Mutating a minibinder against a Pedobacter substrate-binding domain

The target was a substrate-binding domain-containing protein from an unclassified Pedobacter. Its site combined a largely hydrophobic helix face with a neighboring patch of loops and polar side chains.

Target sequence: MTNDYDSSFKATEHLIQQGCKRIGYLVVNKNLSIGKTRMRGYQDALEKYNIPFSEKLVIDCSNSYEENATIIKAALQELKPDGLFASVERLAFATYYACFDLQLRIPEDLKVIGFSSLEIAPLLNPSLTTMTQPATEIGSQAAQLLFNMLEGEEAVATIQEVVLKSKLYTRKSTEK

Starting binder, three helices in 64 residues: SRARLLQRIAFGINYGFIHEIYEPGFDDPEVYEAYADLDRYVASGRVTPEELARHVRRLRRLMA

Structure prediction before any mutation:
Amino acid sequence: MTNDYDSSFKATEHLIQQGCKRIGYLVVNKNLSIGKTRMRGYQDALEKYNIPFSEKLVIDCSNSYEENATIIKAALQELKPDGLFASVERLAFATYYACFDLQLRIPEDLKVIGFSSLEIAPLLNPSLTTMTQPATEIGSQAAQLLFNMLEGEEAVATIQEVVLKSKLYTRKSTEK
Amino acid sequence: SRARLLQRIAFGINYGFIHEIYEPGFDDPEVYEAYADLDRYVASGRVTPEELARHVRRLRRLMA
């Protein structure tokens, strides 16, 4: 399943196309399969545009929002990226807080893209550019098929490829 | 094939749970551990309907 790869590649490519040259990548639980796939998409997009990959720009975050705000603030001050890819939606929130606290302007000082289906992304200030997928719908359909199989029903491959397509919603957080 | 379909079902289930658990943040170590078990199980490629359902039921119970 390459959908996360393509989405991560396109999110990073978008930042590059908006003029970012030093792109940080925010990650939690990078050893999970989804984390590895999204990381590869980030790395390959950088390679396509001849931007060297640096492990220093991979920012290991935690499951704690408060810790993440501190981690991200320190990374922004040390690394001074001009773009950030928040590979999990809640890391985008921590980024916005960190920028507010550091008086960094989104998008003028730092462009931010999130990997999110968050309904409030257009309501953030500035509105957050997102790469989205209908994850809940995919999971629900897949679970229903599983339990149908356990009840002896013939499995039908009705999980639509169109449901797996990601979509880029360009908003103000990545404006040139 | 049935095995290929089942692996696709497992990927779909795994993907749905990652969004429920990590996107909004669940803040429960037992939930995160159960998801990591599911993720490793799905990655093994040796998925059965009964075992996959056991992972799903465990996660649903913990997240309830």

All structures and binding outcomes here were computed, not measured. Each mutant was built on the reference, the best design up to that point, and compared with it. Mutated positions always belong to the binder.

The first mutant was Y22->L + A53->V. In helix 1, Y22 lay against target V28, N29 and L32 and hydrogen-bonded to N29; in helix 3, A53 touched target F147. The pair was predicted to be unfavorable for binding. L22 kept only a backbone hydrogen bond to target R90. V53 reached more of the target, but binder V56 and R57 lost F147. Lost ring contacts or crowding could each have been responsible.

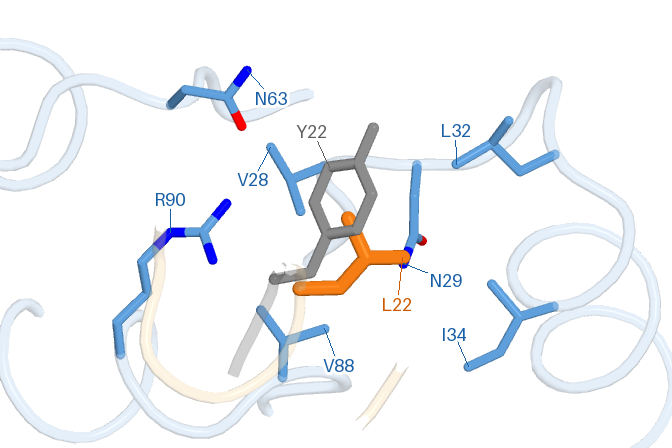
Y22->L near target V28, N29, L32 and R90, with the old side chain gray, the new one orange and target residues blue. Throughout, dashed lines are the polar contacts of just the one model drawn; the text follows the consensus of the predictions, so the two can differ.

Next came G16->A + P49->L. G16 grazed target A135 and G139, and P49 rested on target L150. The modelled hold on the target became much looser. A16 met target G139 and L49 added M149, while binder Y15 and H19 lost target A135. Even a methyl group may have wedged the helices apart, though G16->A was never tested alone.

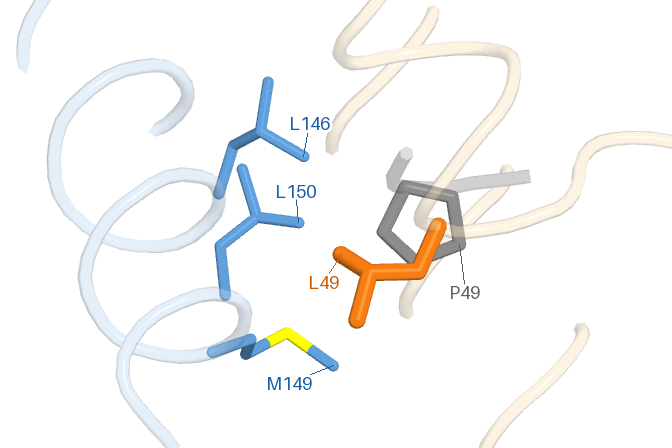
P49->L beside target L146, M149 and L150.

Y22->E + R60->Y replaced the same loop-facing tyrosine and an arginine that skimmed target A143 and F147. Predicted binding weakened. E22 formed a salt bridge with target R38, but the ring's contacts vanished and binder E23 lost target V88 and E89. Y60 remained peripheral. The new charge pair apparently did not repay the lost packing.

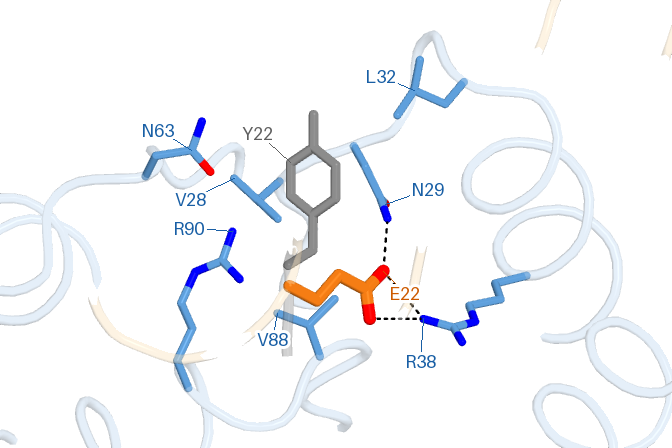
Y22->E near target N29, L32, R38 and V88.

R2->Q changed a residue at the start of helix 1 that leaned on target M149. The mutation was about neutral for predicted affinity. Q2 only brushed target M149 and A155, suggesting that this edge contact mattered little.

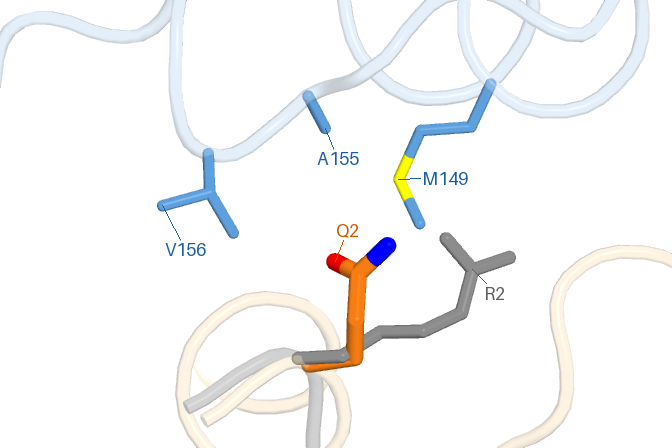
R2->Q near target M149 and A155.

Y15->N altered a ring that sat among target D4, I34, Q133, A135 and I138 and hydrogen-bonded to Q133. Predicted binding deteriorated sharply, and the binder could not be placed reliably. A short, polar side chain probably could not supply the hydrophobic packing needed here.

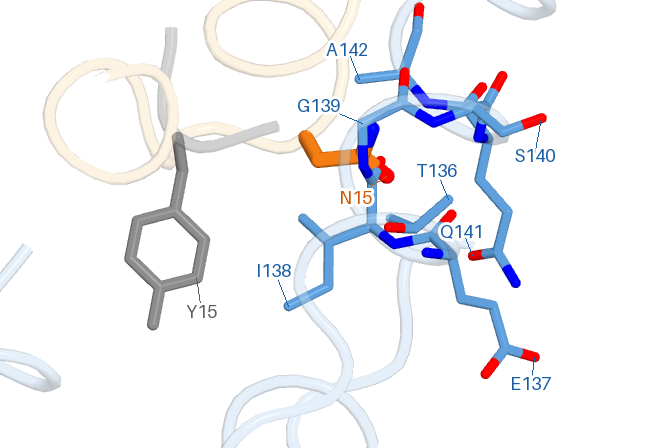
Y15->N laid onto the earlier design's pose, with target T136, I138, G139 and A142 among the residues drawn.

In F11->L + P24->R, the phenylalanine touched target M1 and the proline barely reached target R90. This mutant was predicted to bind more strongly and became the reference. L11 kept M1, and R24 found no steady partner. Elsewhere, binder I9, E23 and D27 gained target I159, S117 and N63, respectively. The mutated residues' own contacts did not explain the gain.

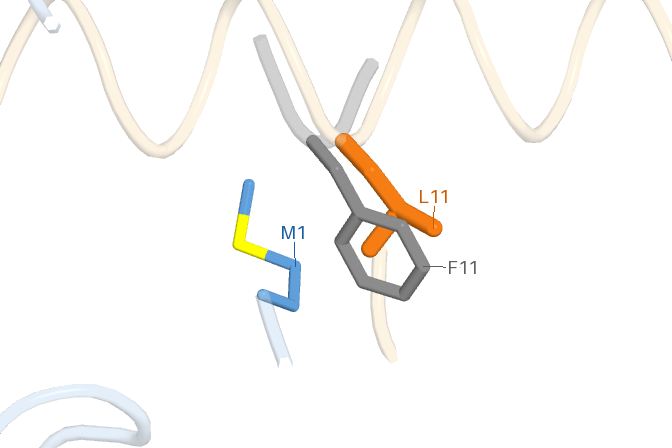
F11->L beside target M1.

H19->Y + R57->Y replaced residues resting on target A135 and F147, respectively. The combination was computed to be unfavorable. Y19 added a hydrogen bond to target S117, but Y57 made no lasting contact, and the three contacts just gained disappeared. Y19 may have displaced binder E23 from S117, trading one bond for another.

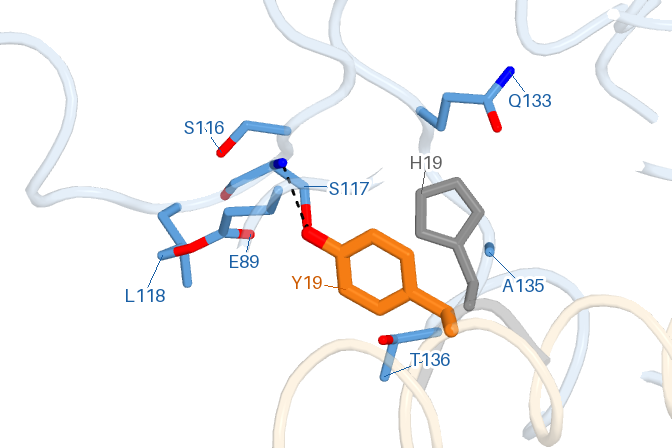
H19->Y near target S117, Q133 and A135.

G12->Y put a ring where glycine had scarcely met target I138, G139 and A142. The predicted hold tightened, and the mutation was carried forward. Y12 packed against target I138 and L164 and hydrogen-bonded to the backbone of V162, while binder E20 and E23 gained target T136. The tyrosine probably filled empty space over a hydrophobic surface.

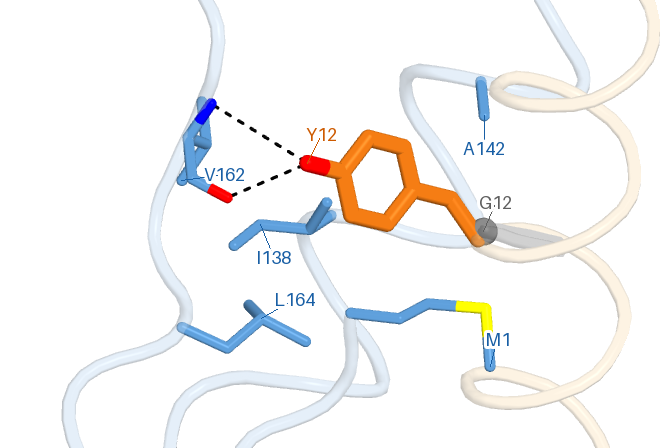
G12->Y near target I138, A142, V162 and L164.

Y15->I + I18->Y followed. Y15 now hydrogen-bonded to target D4 and Q133 and touched I34, A135 and L164; I18 touched target I34. Modelled binding improved, making this the reference. I15 kept target I34 and A135, and Y18 spanned L32 and I34. Binder E20 gained a hydrogen bond to target T136, and binder E23 a salt bridge with target R38. Neither mutation could be credited alone, but the contrast with asparagine suggested that position 15 needed hydrophobic bulk more than hydrogen bonds.

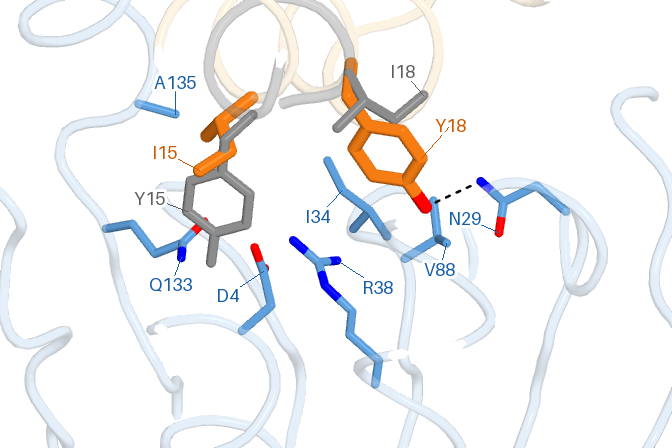
Y15->I + I18->Y near target D4, I34, Q133 and A135.

In R8->Y + D39->P, R8 had no steady partner, while D39, in helix 2, touched target L32 and hydrogen-bonded to both the side chain and backbone of S33. Predicted affinity fell steeply. Neither new residue engaged the target, the binder shifted, and its I15 lost target I34 and A135. Proline could not replace those bonds and may also have distorted the helix.

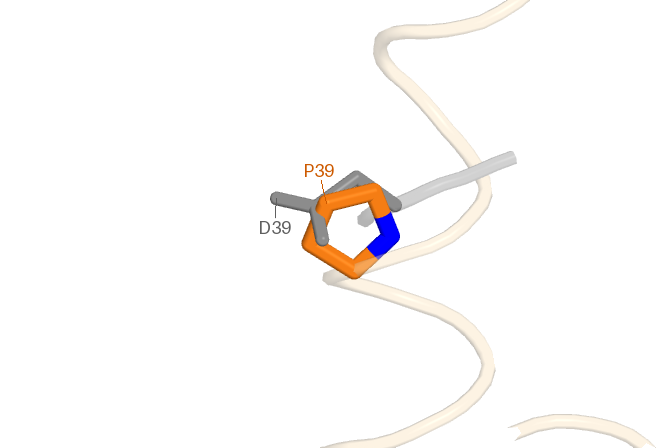
D39->P, with the old binder laid onto the new pose and no target residue close enough to draw.

D39->A then changed that S33-bonded aspartate alone. Binding was expected to deteriorate greatly. A39 hardly reached target L32 and S33, and the binder's E20 and E23 lost their links to target T136 and R38. Because alanine suits helices, the loss pointed to the carboxylate as an anchor for the wider interface.

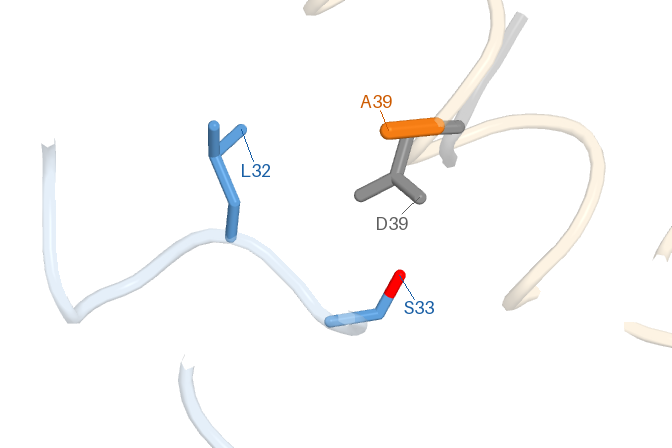
D39->A beside target L32 and S33.

R24->P + Y35->E restored proline where arginine skirted target E89, E119 and T136, and replaced a helix 2 ring lying on target L32. The mutant was predicted to bind far more weakly. P24 made no steady contact, E35 only grazed target L32 and I34, and the links to target T136 and R38 again broke. Losing cover over L32, or a positive charge near two target glutamates, may have contributed.

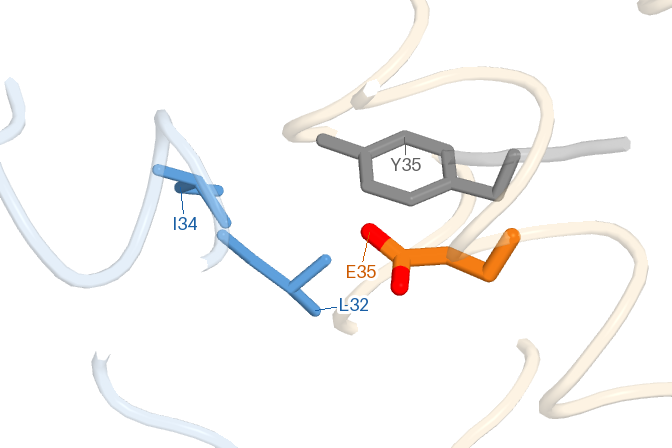
Y35->E near target L32 and I34.

P49->R revisited the proline on target L150. It was essentially neutral for predicted binding and was not kept. R49 touched target L146, M149 and L150 and hydrogen-bonded to the M149 backbone. The cost of immobilizing a flexible side chain may have offset these extra contacts.

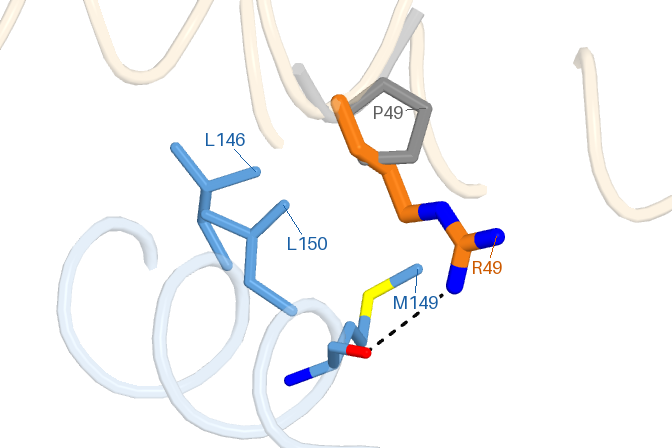
P49->R beside target L146, M149 and L150.

Y35->D + R57->Q replaced side chains lying on target L32 and F147, respectively. The computed hold was much looser. D35 still touched L32 and hydrogen-bonded to target S33, but Q57 nearly lost F147, binder I15 lost target I34, and the T136 and R38 links broke. Both acids at position 35 thus accompanied large losses, hinting that the ring mattered, although each came with another mutation.

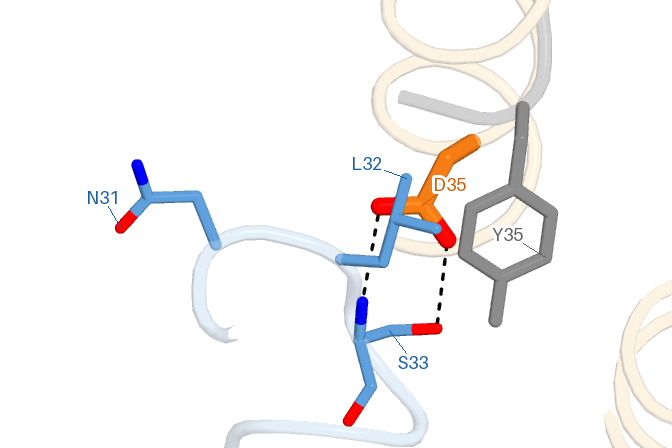
Y35->D near target N31, L32 and S33, with the old binder laid onto the new pose.

In I13->L + R60->M, the isoleucine nestled against target A142, A143 and L146, while R60 lay at the fringe of A143 and F147. Modelled binding weakened. L13 lost target L146, M60 found no steady partner, and binder A53 lost target F147. Leucine's different branching may have fitted this surface less well.

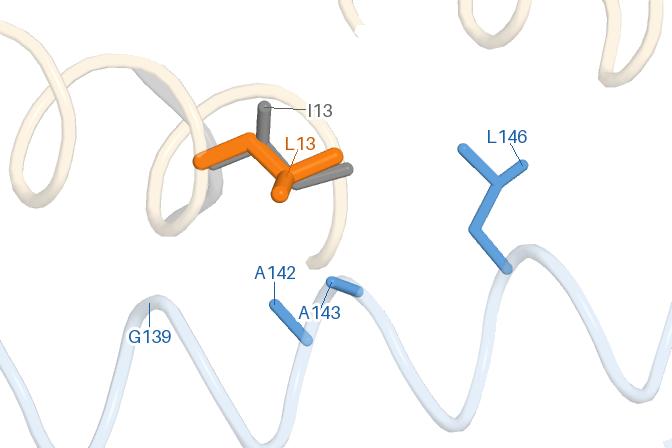
I13->L near target A142, A143 and L146.

A53->I + R60->K changed the alanine on target F147 and the same fringe arginine. Predicted affinity dropped markedly. I53 met target L146 and L150 instead of F147, and K60 made no lasting contact. As with valine at 53, binder V56 and R57 lost F147, suggesting that a branched side chain pushed helix 3 away, though neither mutation was tested alone.

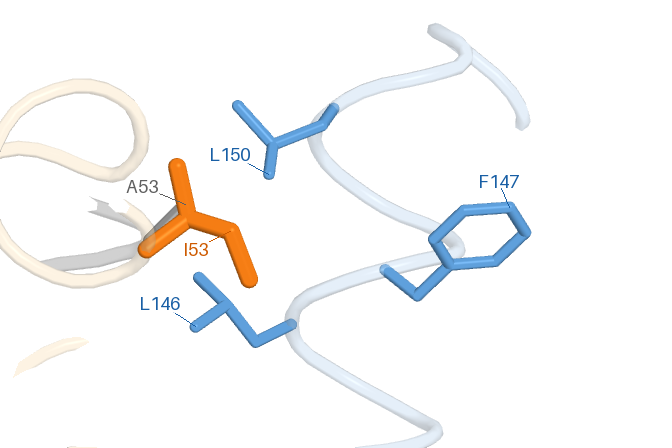
A53->I beside target L146, F147 and L150.

The best design overall carried F11->L + G12->Y + Y15->I + I18->Y + P24->R. It was predicted to bind far better than the starting binder, with a confidently modelled interface.

Final sequence: SRARLLQRIALYINIGFYHEIYERGFDDPEVYEAYADLDRYVASGRVTPEELARHVRRLRRLMA

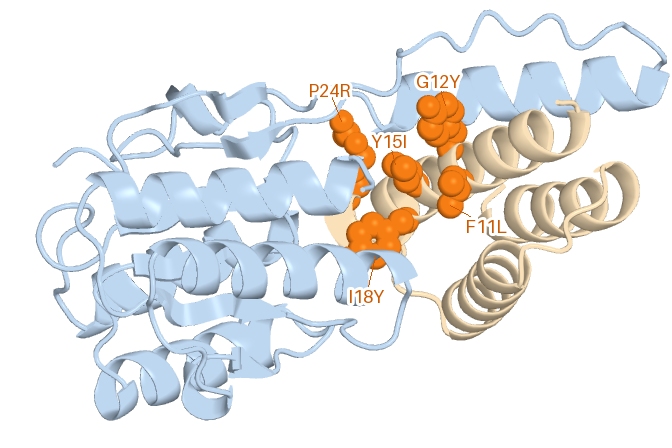
The final complex, with the target pale blue, the binder pale orange and side chains that differ from the start as orange spheres.

Against this target, the predictions favored hydrophobic coverage held in place by a few polar anchors. On helix 1, that meant tyrosine at 12 over target I138, isoleucine at 13 against A142, A143 and L146, and a sizeable hydrophobic residue at 15 on I34 and A135. Binder tyrosines 18, 22 and 35 covered target L32. On helix 3, a small residue at 53 appeared to let binder V56 and R57 reach target F147.

The best-supported polar anchor was binder D39 on target S33. Binder E20 on target T136 and binder E23 on target R38 were never mutated, but their links broke in several designs predicted to bind much worse.

The predictions argued against asparagine at 15 and against losing the aspartate at 39. Less certainly, since the mutations came in pairs, they disfavored acids at 22 or 35 and added bulk at 16 or 53. Positions 2 and 49 each tolerated a polar replacement, and a new contact was no guarantee of better predicted binding, especially when it displaced existing ones.